# A nanobody against ENPP4

A threonine, the catalytic residue of the human enzyme ENPP4, lies within the site this nanobody is designed to cover. Every structure and every change in binding described here is computed, not measured.

Target sequence: LPPKLLLVSFDGFRADYLKNYEFPHLQNFIKEGVLVEHVKNVFITKTFPNHYSIVTGLYEESHGIVANSMYDAVTKKHFSDSNDKDPFWWNEAVPIWVTNQLQENRSSAAAMWPGTDVPIHDTISSYFMNYNSSVSFEERLNNITMWLNNSNPPVTFATLYWEEPDASGHKYGPEDKENMSRVLKKIDDLIGDLVQRLKMLGLWENLNVIITSDHGMTQCSQDRLINLDSCIDHSYYTLIDLSPVAAILPKINRTEVYNKLKNCSPHMNVYLKEDIPNRFYYQHNDRIQPIILVADEGWTIVLNESSQKLGDHGYDNSLPSMHPFLAAHGPAFHKGYKHSTINIVDIYPMMCHILGLKPHPNNGTFGHTKCLLVDQWCI

Starting nanobody: EVQLVESGGGVVQPGRSLRLSCAASGFTFSRYAMHWVRQAPGKGLEWIGNIYHSGSTYYNPSLKSLVTISRDDSTNTLYLQMNSLRAEDTAIYYCARDYWGEGRTSFFDYWGKGTLVTVSS

Here is the predicted structure of the unmutated complex.
Amino acid sequence: LPPKLLLVSFDGFRADYLKNYEFPHLQNFIKEGVLVEHVKNVFITKTFPNHYSIVTGLYEESHGIVANSMYDAVTKKHFSDSNDKDPFWWNEAVPIWVTNQLQENRSSAAAMWPGTDVPIHDTISSYFMNYNSSVSFEERLNNITMWLNNSNPPVTFATLYWEEPDASGHKYGPEDKENMSRVLKKIDDLIGDLVQRLKMLGLWENLNVIITSDHGMTQCSQDRLINLDSCIDHSYYTLIDLSPVAAILPKINRTEVYNKLKNCSPHMNVYLKEDIPNRFYYQHNDRIQPIILVADEGWTIVLNESSQKLGDHGYDNSLPSMHPFLAAHGPAFHKGYKHSTINIVDIYPMMCHILGLKPHPNNGTFGHTKCLLVDQWCI
Amino acid sequence: EVQLVESGGGVVQPGRSLRLSCAASGFTFSRYAMHWVRQAPGKGLEWIGNIYHSGSTYYNPSLKSLVTISRDDSTNTLYLQMNSLRAEDTAIYYCARDYWGEGRTSFFDYWGKGTLVTVSS
Repeated sequence: LPPKLLLVSFDGFRADYLKNYEFPHLQNFIKEGVLVEHVKNVFITKTFPNHYSIVTGLYEESHGIVANSMYDAVTKKHFSDSNDKDPFWWNEAVPIWVTNQLQENRSSAAAMWPGTDVPIHDTISSYFMNYNSSVSFEERLNNITMWLNNSNPPVTFATLYWEEPDASGHKYGPEDKENMSRVLKKIDDLIGDLVQRLKMLGLWENLNVIITSDHGMTQCSQDRLINLDSCIDHSYYTLIDLSPVAAILPKINRTEVYNKLKNCSPHMNVYLKEDIPNRFYYQHNDRIQPIILVADEGWTIVLNESSQKLGDHGYDNSLPSMHPFLAAHGPAFHKGYKHSTINIVDIYPMMCHILGLKPHPNNGTFGHTKCLLVDQWCI
Repeated sequence: EVQLVESGGGVVQPGRSLRLSCAASGFTFSRYAMHWVRQAPGKGLEWIGNIYHSGSTYYNPSLKSLVTISRDDSTNTLYLQMNSLRAEDTAIYYCARDYWGEGRTSFFDYWGKGTLVTVSS
């Protein structure tokens, strides 16, 4: 039988939540599987870029989903959560569910993972849900398990996405122990339900399951605002994305816009595109705007207004607060093994190995994850 | 202070057209993408469509042939034109201001109070 893999994301699950809150169900999952304590994600540390990096093994500049908000001045196309279905945005890479489905006698299934309701290279998973945040975790899980059990050709790769704890992290901030404890307990209960459902259906022993996330969350404050309008007249540029990484499309000379911005705040770095630090791997795509502004951790760029966010993400990917975790269980994985760090792009070649797929060219390093796998020499 | 005020709701017969307005104040309207969302009695929120600063519009596919969104940046006004109204279009209609970069936890940071449209014969 072909190996099967379920990839699960809980959006905004900061790595150190595992140490700071109780997760009886997730800890049982980890105890019988593997844990990677920190996953170094891609810059910018936002939802769409990082979910696509997981499934392509590529940095954002290579896969083309460079932010949650993008604009193409030539075609006047916009990308956002409410407008994410144009294949134009997604076609610069081939995600693993497309590669998997094109194999003989295999299909892919998806419950809400970003991009899975879009035909990419004219291919969409045989089983998928159109995105709708109102659909419960239970319904998403029911569909995924039904498809894993009842499909011809068989579903060998499946994805499942959930919006928490990201939504609550934005609303309350990660330092709100009372509210975050309640939210994280609910998430742990959902993980328990996932495991129990897989056991009840006879899938648990022969299914590989990865539970991960795209990024963490940091605390924001009304005392840490950067007022962009106090630094530059808004008529001089088009704003494509705002905080914590602003994307600036100049309407006048780029150098003039840069000069007006460079001393705006000691809590913000201003980069011409060619000067973006190489360690970000965030330069070589036309969708990256000519000027970006990168706020320091916990600072919010605003347009002469207060901010309603108490938590945010998108900051420098070297920050531990931006890092998610990865846990995995199944026949491909060791039991009781902990690993300190991998890069988020490393997940893709590991998944291809588990599924017996030839990976497309990518930025991941298989060697970084081989110690997680029973069929590899870790030495 | 950011404010959004919808108007133009009321009772209308099936098959007729109706134009809703949203008056915006307290911010630079022309910089923001703006959305229309509706809520039918006993139902969840349904996204109708949006319009970006560029004038580009996007619509819920199930409603695309029935609605048109426009904006007038000189008067800070967002419009929703609805044609061939049906009983199922009965709802409270809201305008909302987009907030950049939130991903799947999309955040319309300001909402109007809504205007009721009742389609009744």

Numbering runs sequentially along each chain, not by an antibody scheme. Residues belong to the binder unless marked as the target's. Each trial mutates the template, the best design so far.

## CDR3 beside target F48 and D81

Problem 1. G103->A and T105->G alter CDR3. G103 grazes target T47, F48, N68 and D81, while T105 hydrogen-bonds to target D166 and rests on target A167. Determine whether the variant retains, exceeds or falls short of the template's binding.

Solution. It is predicted to retain it, and the template stays. A103 fits against all four residues the glycine grazed, but G105 gives up the threonine's contacts. The two effects may cancel.

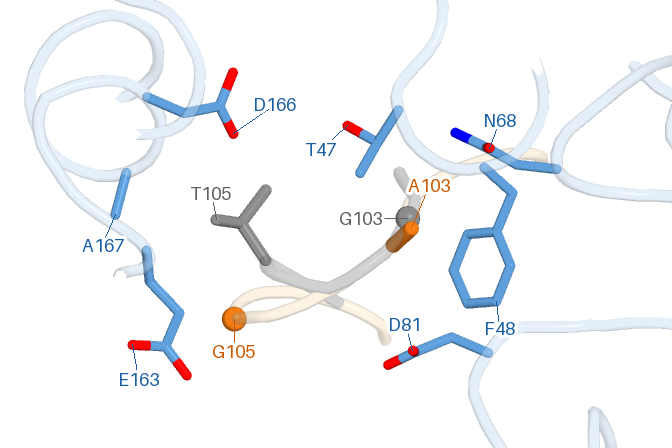
G103->A and T105->G near target F48, D81 and D166, with old side chains gray, new ones orange and target residues blue. The close-ups each come from a single predicted structure, whose polar contacts are dashed; the description keeps to bonds found in a majority of the models.

Problem 2. A33, in CDR1, has no lasting target contact, and G103 only skims its neighbors. What is the likely effect of A33->H with G103->A?

Solution. Probably a loss in predicted binding, so neither is kept. A103 meets target F48, N68 and D81, but H33 finds no partner. CDR2 loses hydrogen bonds to target K76 and H78, and E102 nears the like-charged target D166, either of which could hurt.

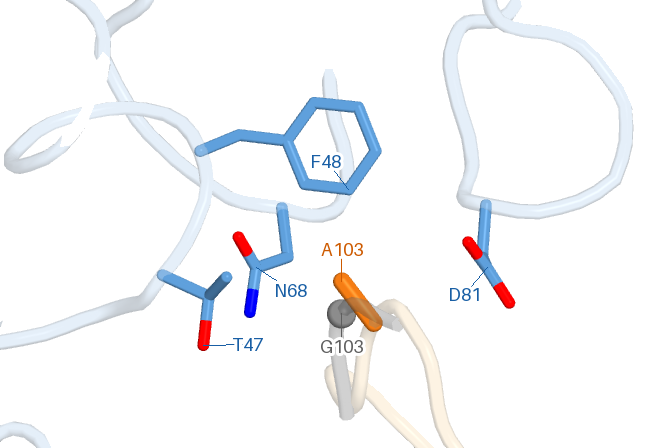
G103->A among target T47, F48, N68 and D81.

Problem 3. N50, in CDR2, hydrogen-bonds to target S82. With N50->Q and the same G103->A, does the variant hold on as well as before?

Solution. No, it is modelled to hold on slightly less well and is set aside. Q50 keeps the bond and A103 settles in, but S56 and S106 lose hydrogen bonds. Others form elsewhere, so the cause is unclear.

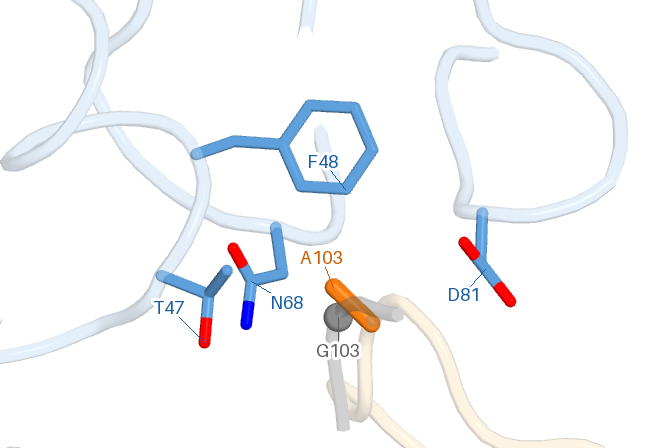
G103->A beside target T47, F48, N68 and D81.

Problem 4. A33->W replaces the unengaged alanine, R97->K alters CDR3's salt bridge to target E305, and G103->A enlarges the loosely fitting glycine. Do they strengthen or weaken the complex?

Solution. They slightly strengthen the predicted complex, and all three enter the template. W33 leans on target S80, and A103 on target F48, N68 and D81. K97 hardly reaches target E305, which Y32 now engages. Added packing may help, though no mutation is isolated.

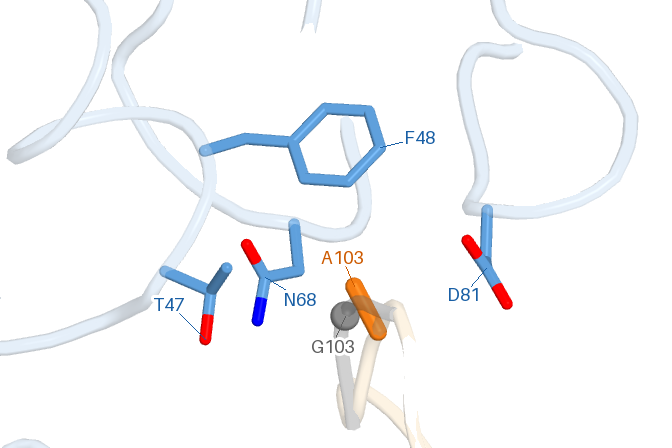
G103->A facing target T47, F48, N68 and D81.

Problem 5. W33->A removes the ring on target S80, K97->R replaces the lysine near target E305, and A103->P changes the residue against target F48, N68 and D81. What does this do to affinity?

Solution. It reduces predicted affinity, and the template stands. R97 regains its salt bridge and P103 also reaches target T47, but A33 touches nothing steadily and the binder shifts. Proline's rigidity, the missing tryptophan or both may be responsible.

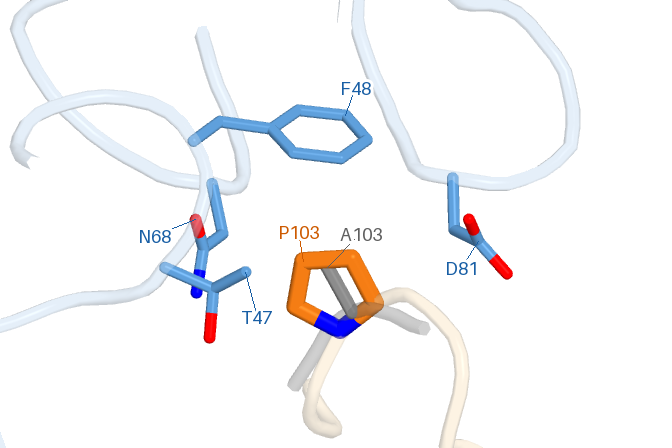
A103->P with target T47, F48, N68 and D81.

## CDR3 near target H170 and K309

Problem 6. E102 forms a salt bridge with target K46 and hydrogen bonds with target H170 and H313, yet sits near the acidic target D166 and D312. Would ordering E102->Q, with the reversions W33->A and K97->R, give a better binder?

Solution. No, a binder predicted to be equivalent, so the template is unchanged. The reversions again trade contact with target S80 for the bridge to target E305. Q102 only brushes target N68, D81 and K309, and relief from repulsion may offset its lost bonds.

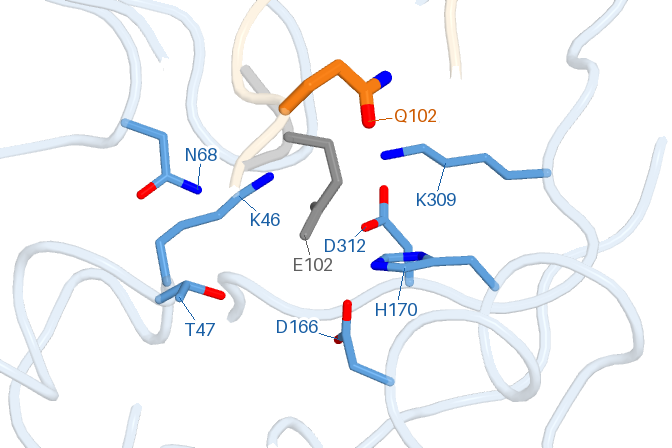
E102->Q near target K46, D166, H170, K309 and D312.

Problem 7. S106 has no stable partner in this template. Determine whether S106->E, again with W33->A and K97->R, retains, exceeds or falls short of the template's binding.

Solution. Its computed binding falls short, and it is dropped. E106 scarcely reaches target H170 and K309, the binder moves, and Y32 lets go of target E305. Another negative charge may suit this acid-rich site poorly, though the reversions cloud the comparison.

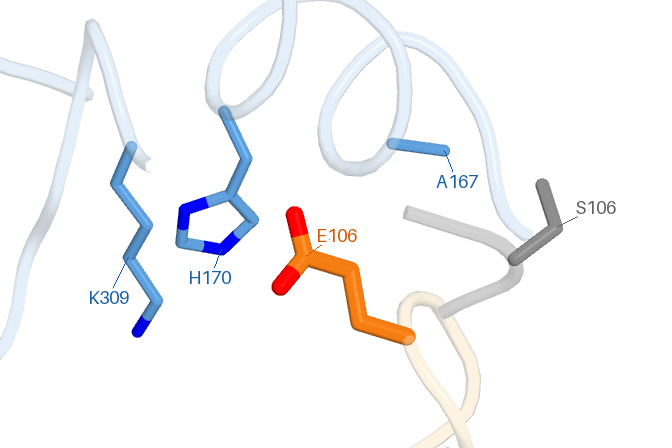
S106->E beside target A167, H170 and K309.

Problem 8. Y99 lies against target K309. What is the likely effect of Y99->H together with W33->A and K97->R?

Solution. A loss in predicted binding, so nothing carries forward. H99 merely grazes target D81, and the binder shifts, losing the bond from N50 to target S82. That rearrangement may matter more than the tyrosine itself.

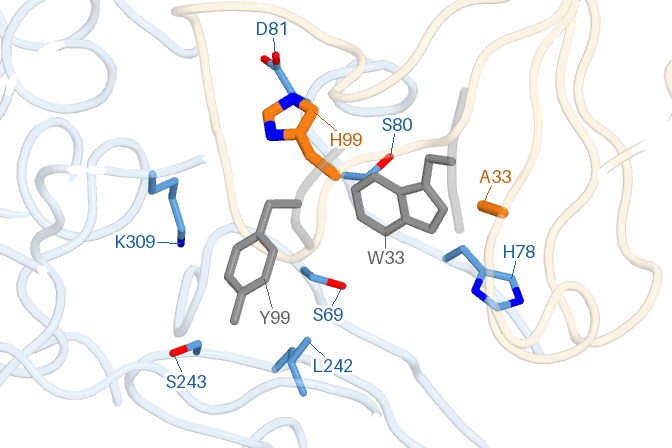
Y99->H and W33->A near target S80, D81 and K309.

## CDR2 and the arms of CDR3

Problem 9. S54 and G55 in CDR2 and D98 in CDR3 lack steady contacts, while K97 is just within reach of target E305. With S54->D, G55->D, K97->R and D98->E, does the variant hold on as well as before?

Solution. Yes, and slightly better in the prediction, making this the template. In a shifted pose, D54 hydrogen-bonds to target H78, R97 bridges to target E305, and W33 meets target I240. D55 stays free and E98 skims target S80, so the new polar bonds are a plausible but unproven source of the gain.

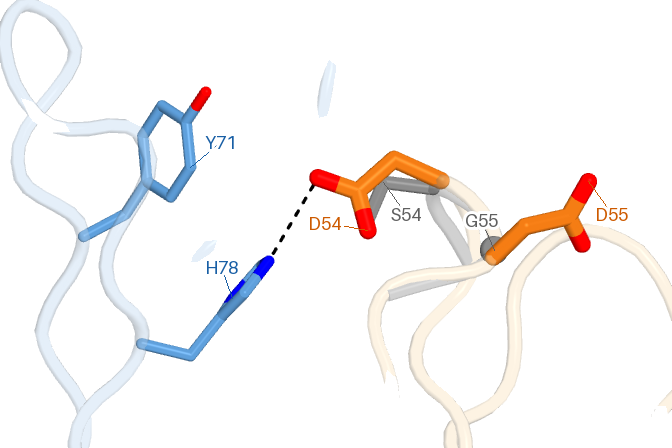
S54->D and G55->D near target Y71 and H78, with the old binder overlaid on the new pose.

Problem 10. H53 rests on target T238, and E102 pairs with target K309. R104 lies against target F48, Y131, Y161 and E163 and forms a salt bridge with target D81. Do H53->Q, E102->R and R104->M strengthen or weaken the complex?

Solution. They greatly weaken the predicted complex and are discarded. No reliable pose emerges, so new contacts cannot be read. Methionine cannot form arginine's salt bridge, and R102 might repel target K309, but the causes cannot be separated.

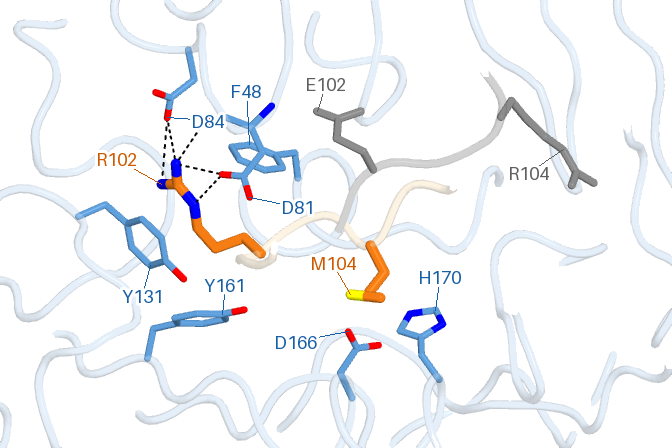
E102->R and R104->M near target F48, D81, Y131 and H170, with the old binder overlaid on the new pose.

Problem 11. W33 touches target I240, the G101 backbone hydrogen-bonds to target K46 and N68, and R104 joins aromatic packing to its salt bridge. What do W33->E, G101->Q and R104->Y do to affinity?

Solution. They sharply reduce expected affinity, and the template stays. Y104 still meets the aromatic residues but loses the bonds to target D81. Q101 bonds to the backbone of target N68, and E33 only brushes target S82. The binder shifts, drawing W100 off target L239 and D241. The loop may need arginine's charge, glycine's flexibility or both.

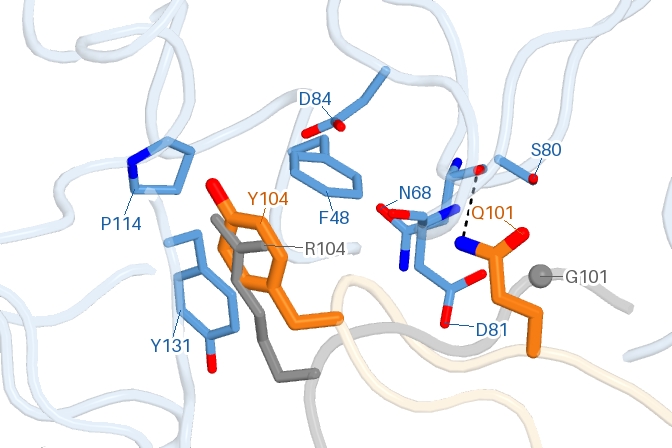
R104->Y and G101->Q among target F48, N68, D81 and Y131.

Problem 12. Besides W33 on target I240, Y99 rests on target L242 and K309, and F107 covers target S80, D81 and S82. Would ordering W33->A, Y99->I and F107->A give a better binder?

Solution. Yes, one predicted to be slightly better, and it becomes the template. A33 and I99 have no steady partners, and A107 keeps only target D81. However, G101 gains a backbone bond to target D241, and A103 reaches target T47. Less bulk may let the loop seat better.

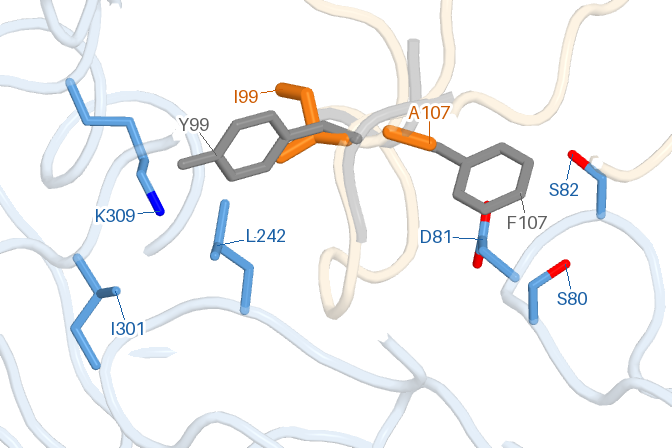
F107->A and Y99->I near target S80, D81, L242 and K309.

## CDR2 along the strand bearing target H78

Problem 13. H53 now sits loosely by target H78 and T238, as E98 does by target S80. Determine whether H53->Y with E98->H retains, exceeds or falls short of the template's binding.

Solution. It is predicted to exceed it slightly, and both mutations are kept. Y53 presses on target H78 and T238, H98 still only skims target S80, and N50 gains a hydrogen bond to target N83. A closer CDR2 fit may contribute, but either mutation could lie behind the gain.

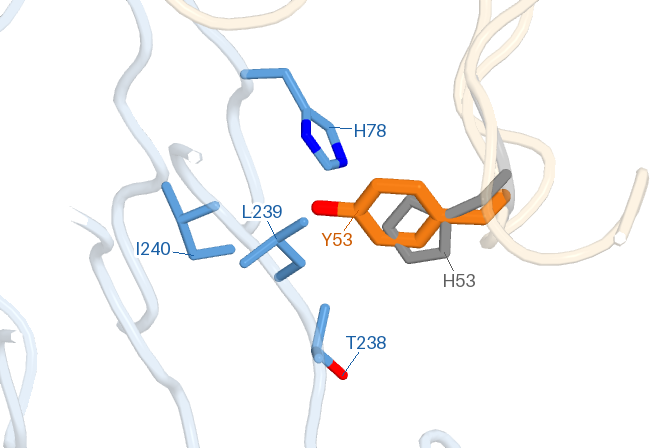
H53->Y beside target H78, T238, L239 and I240.

Problem 14. Y53 spans target H78 and T238, while S106 in CDR3 has no lasting contact. What is the likely effect of Y53->H with S106->K?

Solution. No real change in predicted binding, so the template remains. H53 loosens both contacts, and K106 finds no partner. Unless the lysine compensates indirectly, the tyrosine's packing seems to be worth little.

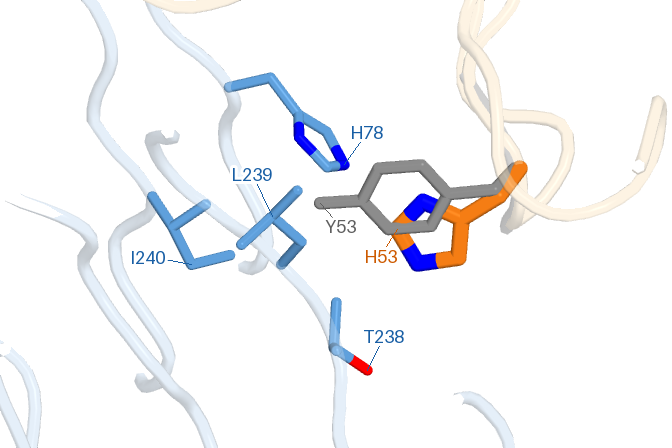
Y53->H next to target H78, T238, L239 and I240.

Problem 15. S56 lightly touches target K76 and H78. Does the S56->E variant hold on as well as before?

Solution. Yes, just as well by prediction, and the template keeps its serine. E56 lies against target H78 without forming a salt bridge to target K76, and the added contact apparently offers no net benefit.

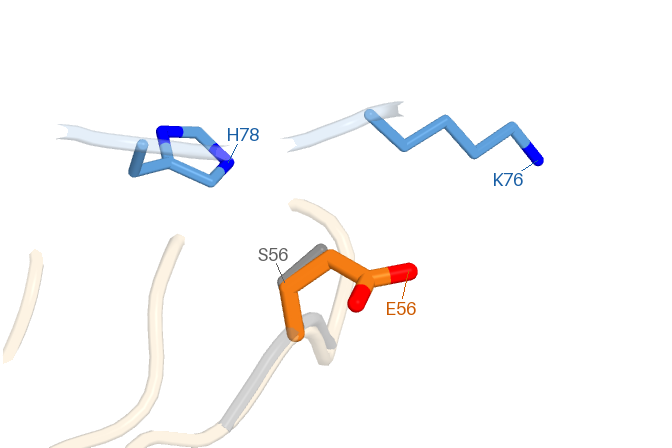
S56->E beside target K76 and H78.

## The whole interface

The best design comes from trial 13 and is predicted to bind far better than the start, with a confidently modelled interface. Its net mutations are H53->Y, S54->D, G55->D, D98->H, Y99->I, G103->A and F107->A.

Final nanobody: EVQLVESGGGVVQPGRSLRLSCAASGFTFSRYAMHWVRQAPGKGLEWIGNIYYDDSTYYNPSLKSLVTISRDDSTNTLYLQMNSLRAEDTAIYYCARHIWGEARTSAFDYWGKGTLVTVSS

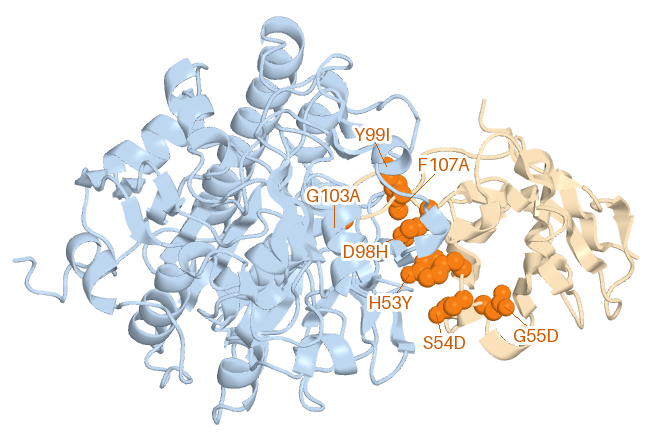
The final complex, with the target pale blue, the binder pale orange and side chains that differ from the start as orange spheres.

The predictions favor an interface centered on CDR3. It places a large aromatic, W100, on target L239, D241, L242 and L303, a glycine at 101 for backbone hydrogen bonds, and a small alanine at 103 against target T47, F48 and N68. Arginine suits 104 because it can both lie along target F48, Y131 and Y161 and pair with target D81 and D84.

Around this core, the favored design has arginines at 31 and 97 bridging to target D229 and E305, while Y52, Y53, D54 and Y58 surround target H78 with rings and hydrogen bonds. Positions 53 and 56 tolerate some variation, and the aromatics at 33, 99 and 107 can be given up together.

The predictions argue against proline at 103, glutamate at 106 and histidine at 99, although each appears only alongside other mutations. Above all, they disfavor replacing R104 while reversing the charge at 102 or enlarging G101.